Biochemist: This site mixes greasy side chains with charges of both signs, spread over strands, loops and helices. How does a binder satisfy them all? The target is the Rho termination factor N-terminal domain-containing protein from Anaerostipes.

Target sequence: MVIMRLANIEREVPEDQVSRFRAKGYHIVGGSAENTEEKVSLAELKLEELKAMAKERGLQNYSSCNKEELLARLAGEADDGC

Starting 94-residue minibinder: SEEKAADIVEDILVKVGISKINEMEKLAKSGASAKELLKYYRKSVKLFDKLANDFIKNFSPKIRIRLKKLMRQIRRSMLRNFLYFKAIIKKRNQ

In silico complex, binder last:
């Protein structure tokens, strides 16, 4: 699976489908470097706002997480075990 | 075919997501408060979820799982952009 972007939407695409999605206007989004402003914005958020994001993303047991744990989980770096 | 119909629905859902995020950008740039942006974000997610669920309810279980995964990805993009625009509003008000 690779991540592809159309305008402001990112989605996962099977590697054998990349050409099809390129024809639709998607492009491959490499690495995490392009998300530096987003990472900074997440770090500036209050705990309450980060919990709302965790709920939207379907994370479990987020109500017991501190800010650092939520940031790691939202960045995709941590398991569900808070 | 059901797979062709699912492809069409995916394109529609992505376009709706793009449209909602573009509206949030316009709202933030037009001088809206963070509170107004949050209201619009929450309304947009509710409308998106309602529309998407109406589209997918008659698909087979395998296709519904596929479409629900895309719904979650679009919602994540909506949330990410909402937070970005909220940060812009907060910097503007310093």
């Amino acid at each position: 699976m690779v991540i592809m972007r159309l305008a402001n939407i990112e989605r996962e695409v099977p590697e054998d489908q990349v050409s099809r999605f390129r024809a639709k206007g998607y492009h491959i989004v490499g690495g995490s470097a392009e998300n530096t402003e987003e990472k900074v914005s997440l770090a500036e958020l209050k705990l309450e706002e980060l919990k709302a994001m965790a709920k939207e993303r379907g994370l479990q047991n987020y109500s017991s997480c501190n800010k650092e744990e939520l940031l790691a989980r939202l960045a995709g770096e941590a398991d569900d075990g808070c | 075919s059901e797979e062709k119909a699912a492809d069409i629905v995916e394109d529609i859902l992505v376009k709706v997501g793009i449209s909602k995020i573009n509206e949030m950008e316009k709202l933030a740039k037009s001088g809206a408060s963070a509170k107004e942006l949050l209201k619009y974000y929450r309304k947009s997610v509710k409308l998106f979820d309602k529309l998407a669920n109406d589209f997918i309810k008659n698909f087979s279980p395998k296709i519904r799982i596929r479409l629900k995964k895309l719904m979650r990805q679009i919602r994540r993009s909506m949330l990410r952009n909402f937070l970005y625009f909220k940060a812009i509003i907060k910097k503007r008000n310093q």

Structural biologist: Every structure and outcome here is a computed view of the interface, not a laboratory measurement.

Biochemist: The first step makes I21M in the binder's helix 1, with R80G and L83V in helix 3. Worth it?

Structural biologist: Probably not; binding is predicted to fall. Originally, Ile21 rests against target Asn8, Arg80 forms a salt bridge with target Glu10, and Leu83 meets target Leu45. The variant has no reliable pose. Glycine removes a charge and may loosen the helix, but the three effects can't be separated.

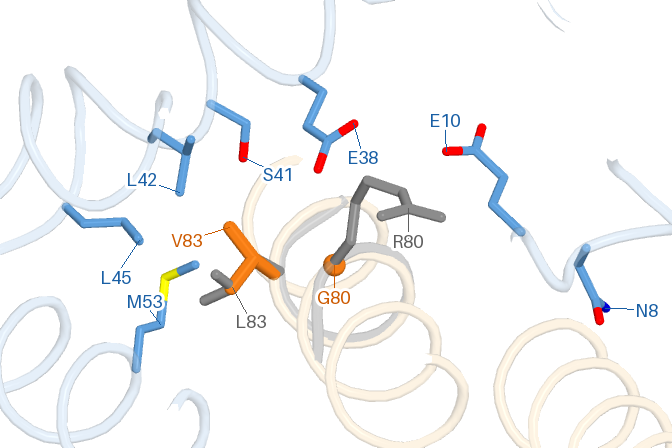
L83V and R80G overlaid on the earlier pose near target Glu10 and Leu45, with old side chains gray, new ones orange and target residues blue. The close-ups each come from a single predicted structure, whose polar contacts are dashed; the description keeps to bonds found in a majority of the models.

Biochemist: Up, down or flat for I21N with R80H?

Structural biologist: Flat, by prediction, so the start stays. Asn21 hydrogen-bonds to target Asn8's backbone, while binder Asn81 stops doing so. His80 gives up the bridge to target Glu10, but binder Lys90 gains one to target Glu44. These exchanges may cancel.

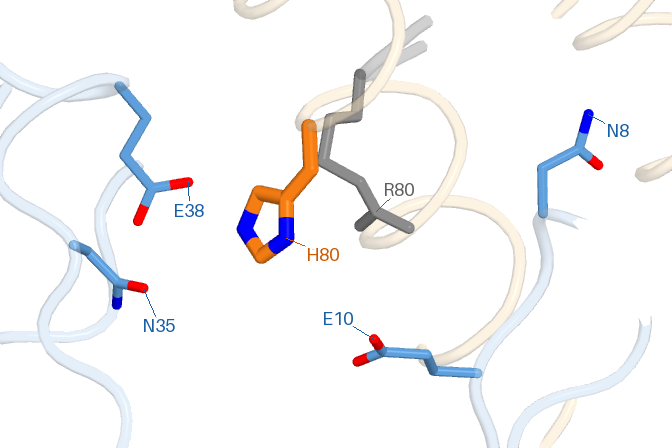
R80H with target Asn8, Glu10, Asn35 and Glu38.

Biochemist: Do E10A in helix 1 and R80E and K90P in helix 3 make a stronger binder?

Structural biologist: No, it's predicted to be far weaker, with no dependable placement. Alanine can't keep binder Glu10's bridge to target Arg11, and Glu80 could repel target Glu10. Lys90 only grazes target Glu44, but proline there might distort the helix.

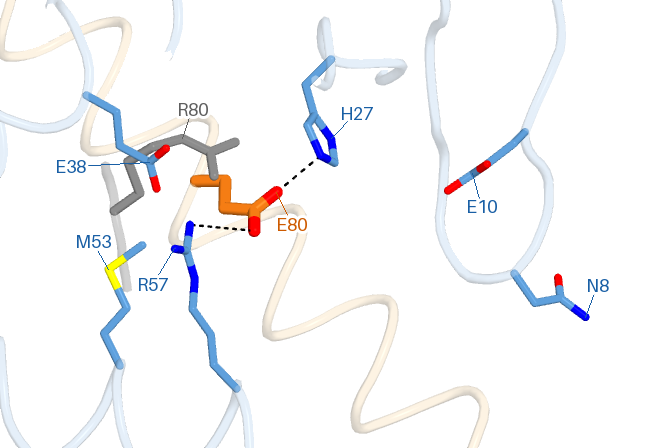
R80E with target Asn8, Glu10, His27 and Glu38.

Biochemist: Your verdict on R75K, S77P and R80Q, all in helix 3?

Structural biologist: Looser, as modelled, and the new contacts are uncertain. Arg75 hardly reaches the target, whereas Ser77 lies against target Ile9 and hydrogen-bonds to target Glu10's backbone. Proline lacks that hydroxyl and tends to kink helices, while glutamine lacks Arg80's charge. Either could contribute.

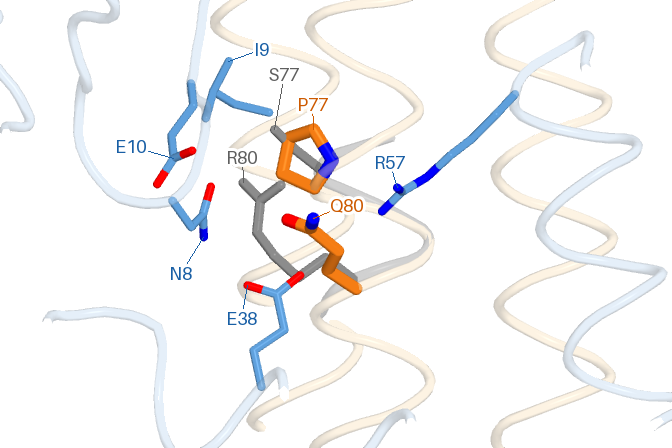
R80Q and S77P overlaid on the earlier pose, with target Asn8, Ile9 and Glu10.

Biochemist: Rank G17A in helix 1, plus L79M and K86R in helix 3, against the best design so far.

Structural biologist: They look equivalent in prediction, so nothing is kept. Ala17 reaches target Ile9, and Met79 adds target Leu42 and Leu74 to its Met53 contact. Arg86 leans on target Leu45, replacing lysine's bridge to target Glu49, while binder Arg42 pairs with target Glu56. Extra contacts need not bring a gain.

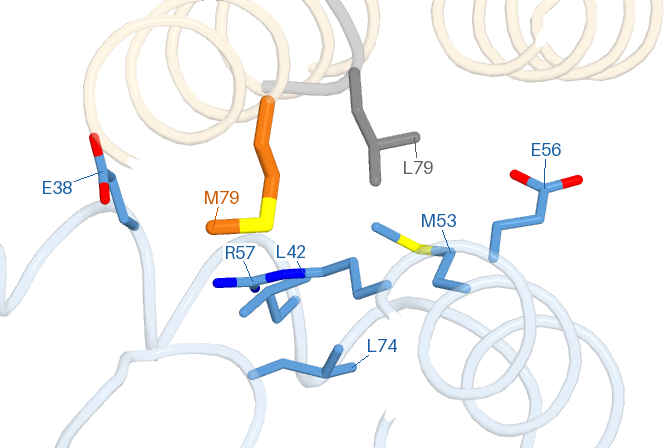
L79M with target Leu42, Met53 and Leu74.

Biochemist: What happens to predicted affinity with D7Y in helix 1 and R80Y?

Structural biologist: It falls sharply, and no convincing pose emerges. Asp7 and Arg80 pair with target Arg20 and Glu10, respectively. Bulky, neutral tyrosines can reproduce neither salt bridge, which plausibly explains the drop.

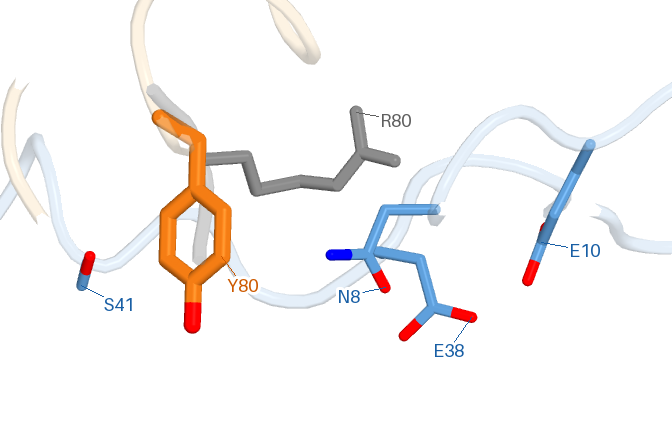
R80Y with target Asn8, Glu10, Glu38 and Ser41.

Biochemist: Is G17L with L79Q worth making?

Structural biologist: Probably not; weaker binding is expected, with the geometry unresolved. Gly17 skims target Asn8 and Ile9, where leucine may be too large. Glutamine puts a polar amide where Leu79 meets the target's greasy Met53.

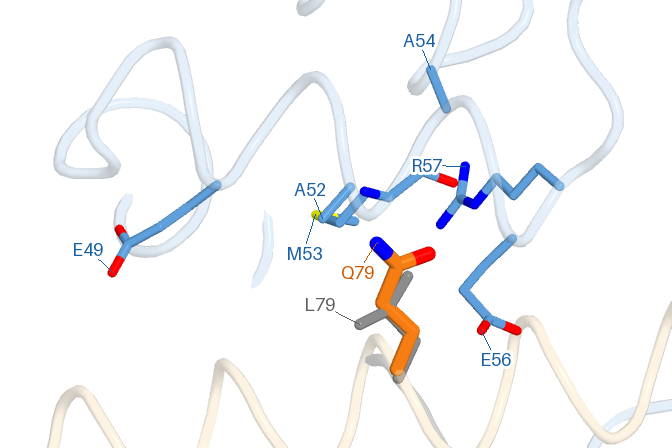
L79Q overlaid on the earlier pose, with target Ala52, Met53 and Glu56.

Biochemist: Which way does binding go with I21M and N22S, neighbours in helix 1?

Structural biologist: Down, in the prediction, without a trustworthy pose. Both original residues engage target Asn8, Ile21 by packing and Asn22 by a hydrogen bond. Serine may be too short for that bond, and flexible methionine may fit less snugly.

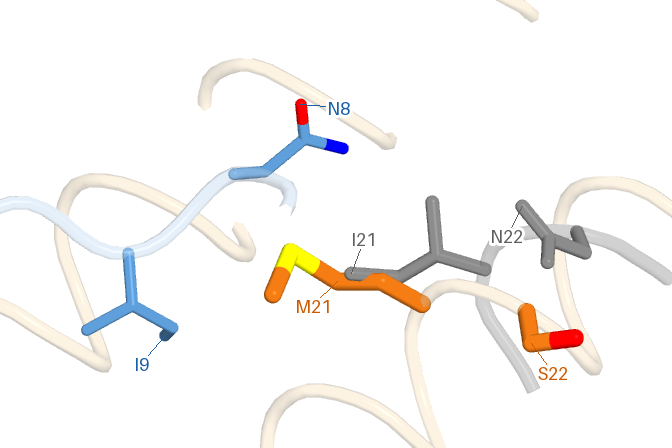
I21M and N22S with target Asn8 and Ile9.

Biochemist: Is the binder stronger with I74Y and A87H in helix 3?

Structural biologist: No, it's modelled as weaker, and its placement is unclear. Ile74 sits against target Ile9, a nonpolar contact that tyrosine might crowd. Ala87 just brushes target Glu44, and histidine adds bulk there too.

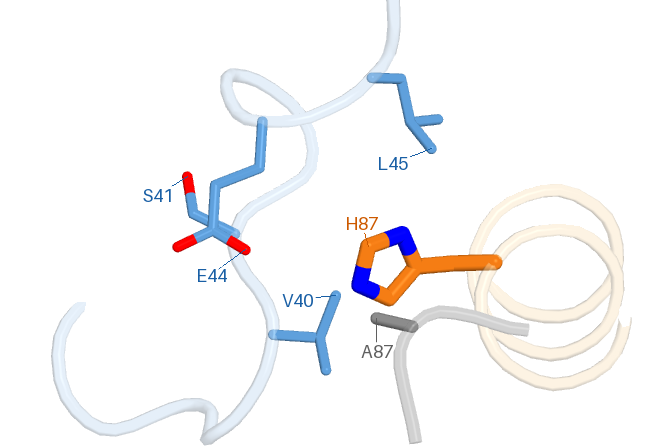
A87H with target Val40, Ser41, Glu44 and Leu45.

Biochemist: Tighter, looser or the same for R75K and Y84R in helix 3?

Structural biologist: About the same in prediction, although the pose moves. Lys75 loses arginine's faint touch on target Glu56, and position 84 has no lasting contact before or after. Both seem peripheral, and the start remains the best design so far.

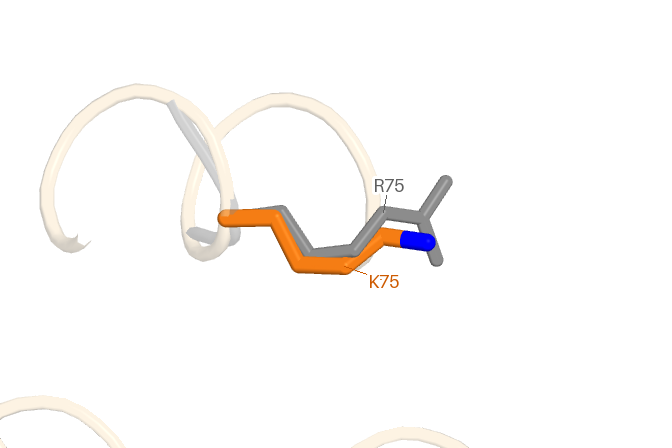
R75K, with the old binder laid onto the new pose and no target residue near enough to draw.

Biochemist: Which binds more strongly, the start or a variant with S19Q in helix 1, R42L in helix 2 and K86R?

Structural biologist: The variant is predicted to be stronger, and all three mutations carry forward. Arg42 has no stable partner, but leucine there settles against target Met53 and Glu56. Arg86 again trades target Glu49 for Leu45, binder Leu83 gains target Leu42, and position 19 stays off the interface. Covering the nonpolar methionine may help, though R42L isn't isolated.

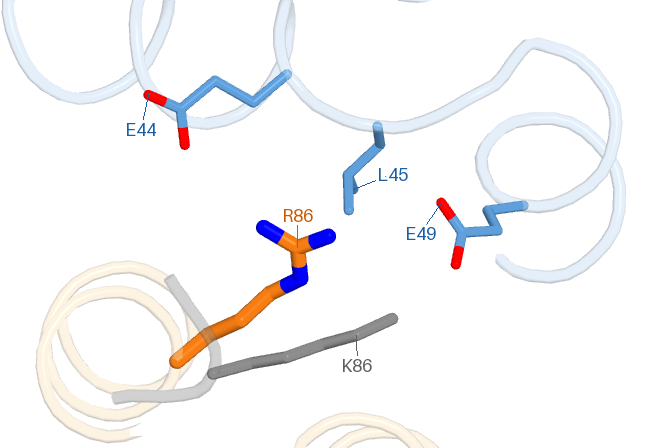
K86R with target Glu44, Leu45 and Glu49.

Biochemist: On that background, how does affinity respond to I74F, R80Y and R86V?

Structural biologist: Predicted affinity drops steeply, leaving no credible pose. Tyrosine can't maintain Arg80's bridges, now to target Glu10 and Glu38. Phenylalanine may crowd target Ile9, and valine may fall short of target Leu45.

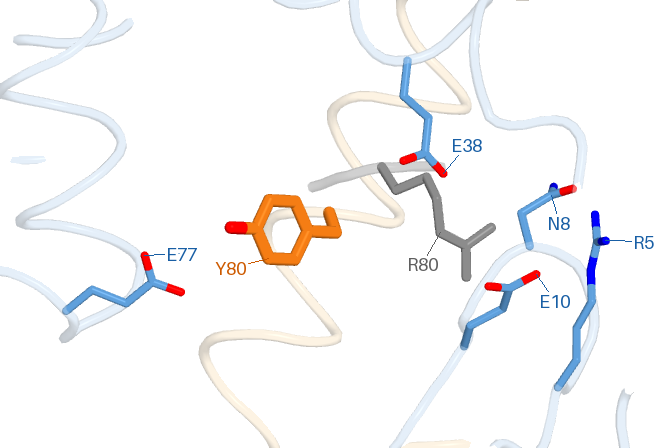
R80Y with target Arg5, Asn8, Glu10 and Glu38.

Biochemist: Consider K4S in helix 1 and K90E in helix 3. Worth it?

Structural biologist: Probably, yes. A large gain in binding is predicted, and both are kept. Lys90 has no steady partner, whereas Glu90 bridges to target Lys46. Elsewhere, binder Lys46 meets target Glu56 as binder Leu42 leaves it. Binder Leu79 gains target Val40 and Ser41, while binder Leu83 loses target Ser41 and Leu42. Position 4 makes no regular contact either way, so the charge reversal is the likelier cause, though it isn't tested alone.

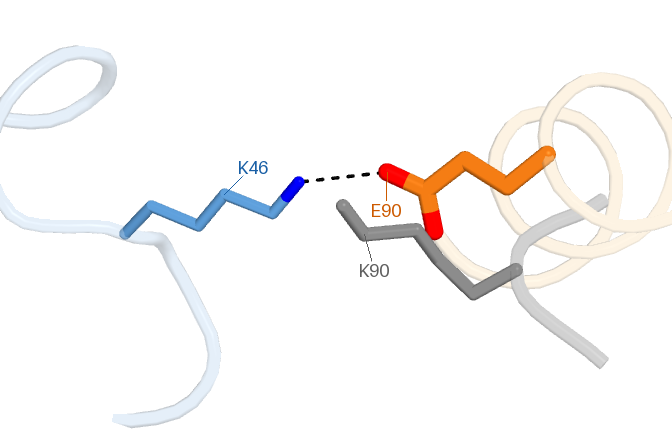
K90E with target Lys46.

Biochemist: Up, down or flat for I21V, L38G and L83D, one in each helix?

Structural biologist: Far down, as computed. Val21 still touches target Asn8, but Gly38 loses target Glu49 and Asp83 loses target Glu44. The binder shifts, and its Leu42 and Lys46 lose their packing on the target's helix. Glycine may destabilize helix 2, and aspartate may be repelled by target Glu44.

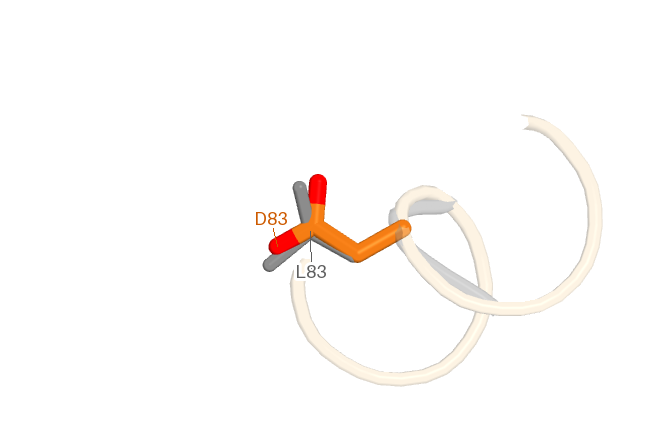
L83D, with the old binder laid onto the new pose and no target residue within drawing range.

Biochemist: Does E10K, with R76Y and E90D in helix 3, beat the best design so far?

Structural biologist: No, much weaker binding is predicted. Lys10 loses the bridge to target Arg11, now a like charge, and the shorter Asp90 scarcely reaches target Lys46. Tyr76 exchanges target Lys39 and Val40 for His27, Glu37 and Glu38. In the altered pose binder Arg80 finds new partners, but helix 1 loses contacts with target Arg20, Lys24 and Ile9, apparently a poor trade.

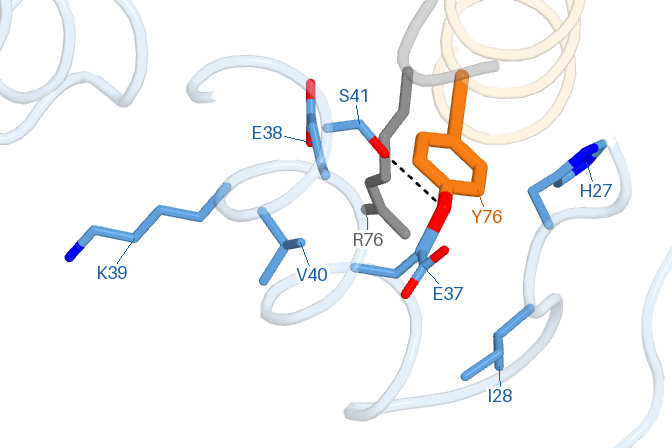
R76Y with target His27, Glu37, Glu38, Lys39 and Val40.

Biochemist: Your verdict on I21V with E25R, both in helix 1?

Structural biologist: Much the same predicted binding, so neither is kept. Valine preserves the contact with target Asn8, which Arg25 only brushes, and Glu25 has no regular partner to lose. That suggests I21V isn't the main trouble when it accompanies L38G and L83D.

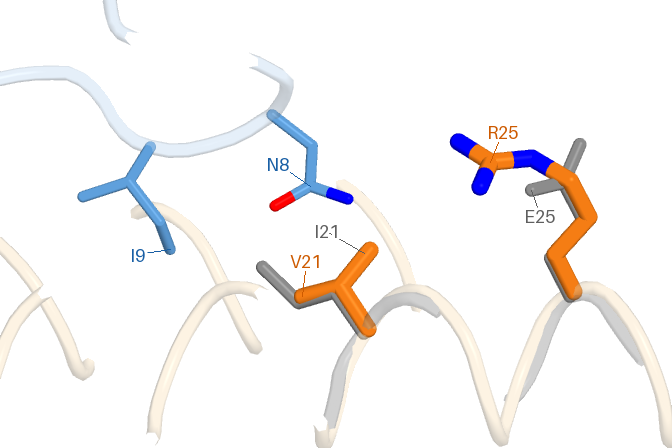
I21V and E25R with target Asn8 and Ile9.

Biochemist: Rank D7N, D11L and L42Y, across helices 1 and 2, against the best design so far.

Structural biologist: The existing design is predicted to bind far more strongly. Neutralizing Asp7 and Asp11 removes their bridges to target Arg20 and Lys24. Tyr42 keeps target Met53 and swaps Ala52 for Glu56 and Arg57, while binder Lys46 loses target Glu56 and binder Val14 loses target Ile9. The missing charge pairs probably matter, though tyrosine's bulk may too.

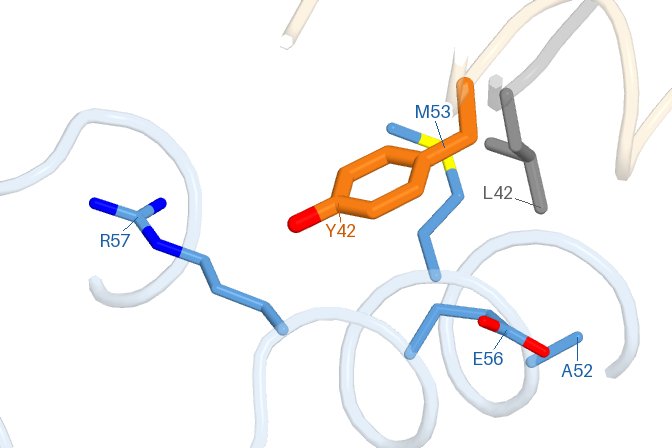
L42Y with target Ala52, Met53, Glu56 and Arg57.

Biochemist: And the change in affinity from I74V, L79Y and N81L in helix 3?

Structural biologist: Predicted affinity falls a long way. Val74 retains target Ile9, Tyr79 keeps its packing and adds a hydrogen bond to target Ser41's backbone, and Leu81 presses on target Asn8, which Asn81 only grazes. Binder Asn22, Arg80 and Phe82 lose contacts with target Asn8, Val40 and Glu49, respectively. These modest changes don't readily explain so large a fall.

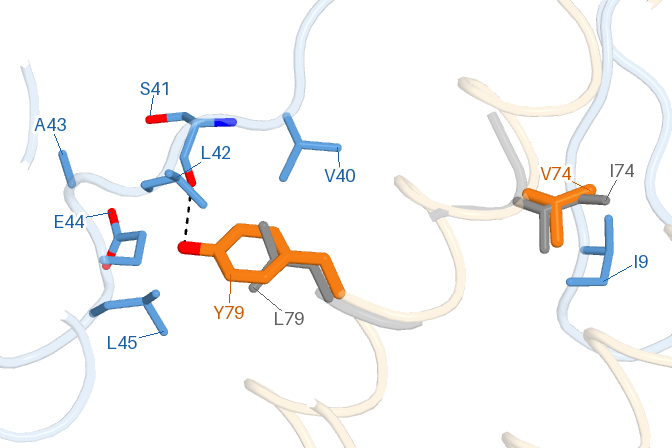
L79Y and I74V with target Ile9, Val40, Ser41, Leu42 and Leu45.

Biochemist: Which design comes out best overall?

Structural biologist: The one carrying K4S, S19Q, R42L, K86R and K90E, predicted to bind far better than the start, with a confidently modelled interface.

Its sequence: SEESAADIVEDILVKVGIQKINEMEKLAKSGASAKELLKYYLKSVKLFDKLANDFIKNFSPKIRIRLKKLMRQIRRSMLRNFLYFRAIIEKRNQ

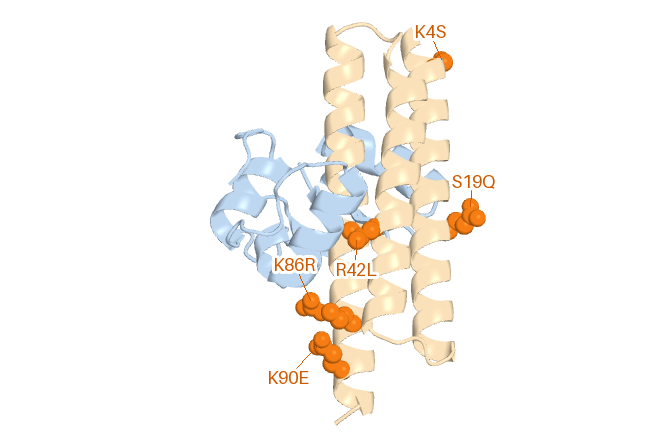
The whole final complex, with the target pale blue, the binder pale orange and side chains that differ from the start as orange spheres.

Biochemist: So what does this target want from a binder?

Structural biologist: The predictions favor matched charges around nonpolar packing. Acids at binder positions 7, 10 and 11 meet target Arg20, Arg11 and Lys24, and glutamate at 90 reaches target Lys46. Binder Lys46, Lys69, Arg80 and Arg86 pair with target Glu56, Glu12, Glu10 and Glu49.

For packing, they favor aliphatic side chains at binder positions 14, 18 and 74 around target Ile9, with binder Asn22, Gln73 and Ser77 supplying hydrogen bonds nearby. Binder Leu42 covers target Ala52 and Met53, while binder Leu79 and Phe82 meet the target's loop around Leu45.

They disfavor removing helix 1's acids, putting glycine or proline into the contacting helices, and placing aromatics at 74 or an acid at 83. Arg80 is safest retained, since only its histidine variant holds level. Every step combines mutations, so these preferences for single positions remain inferences.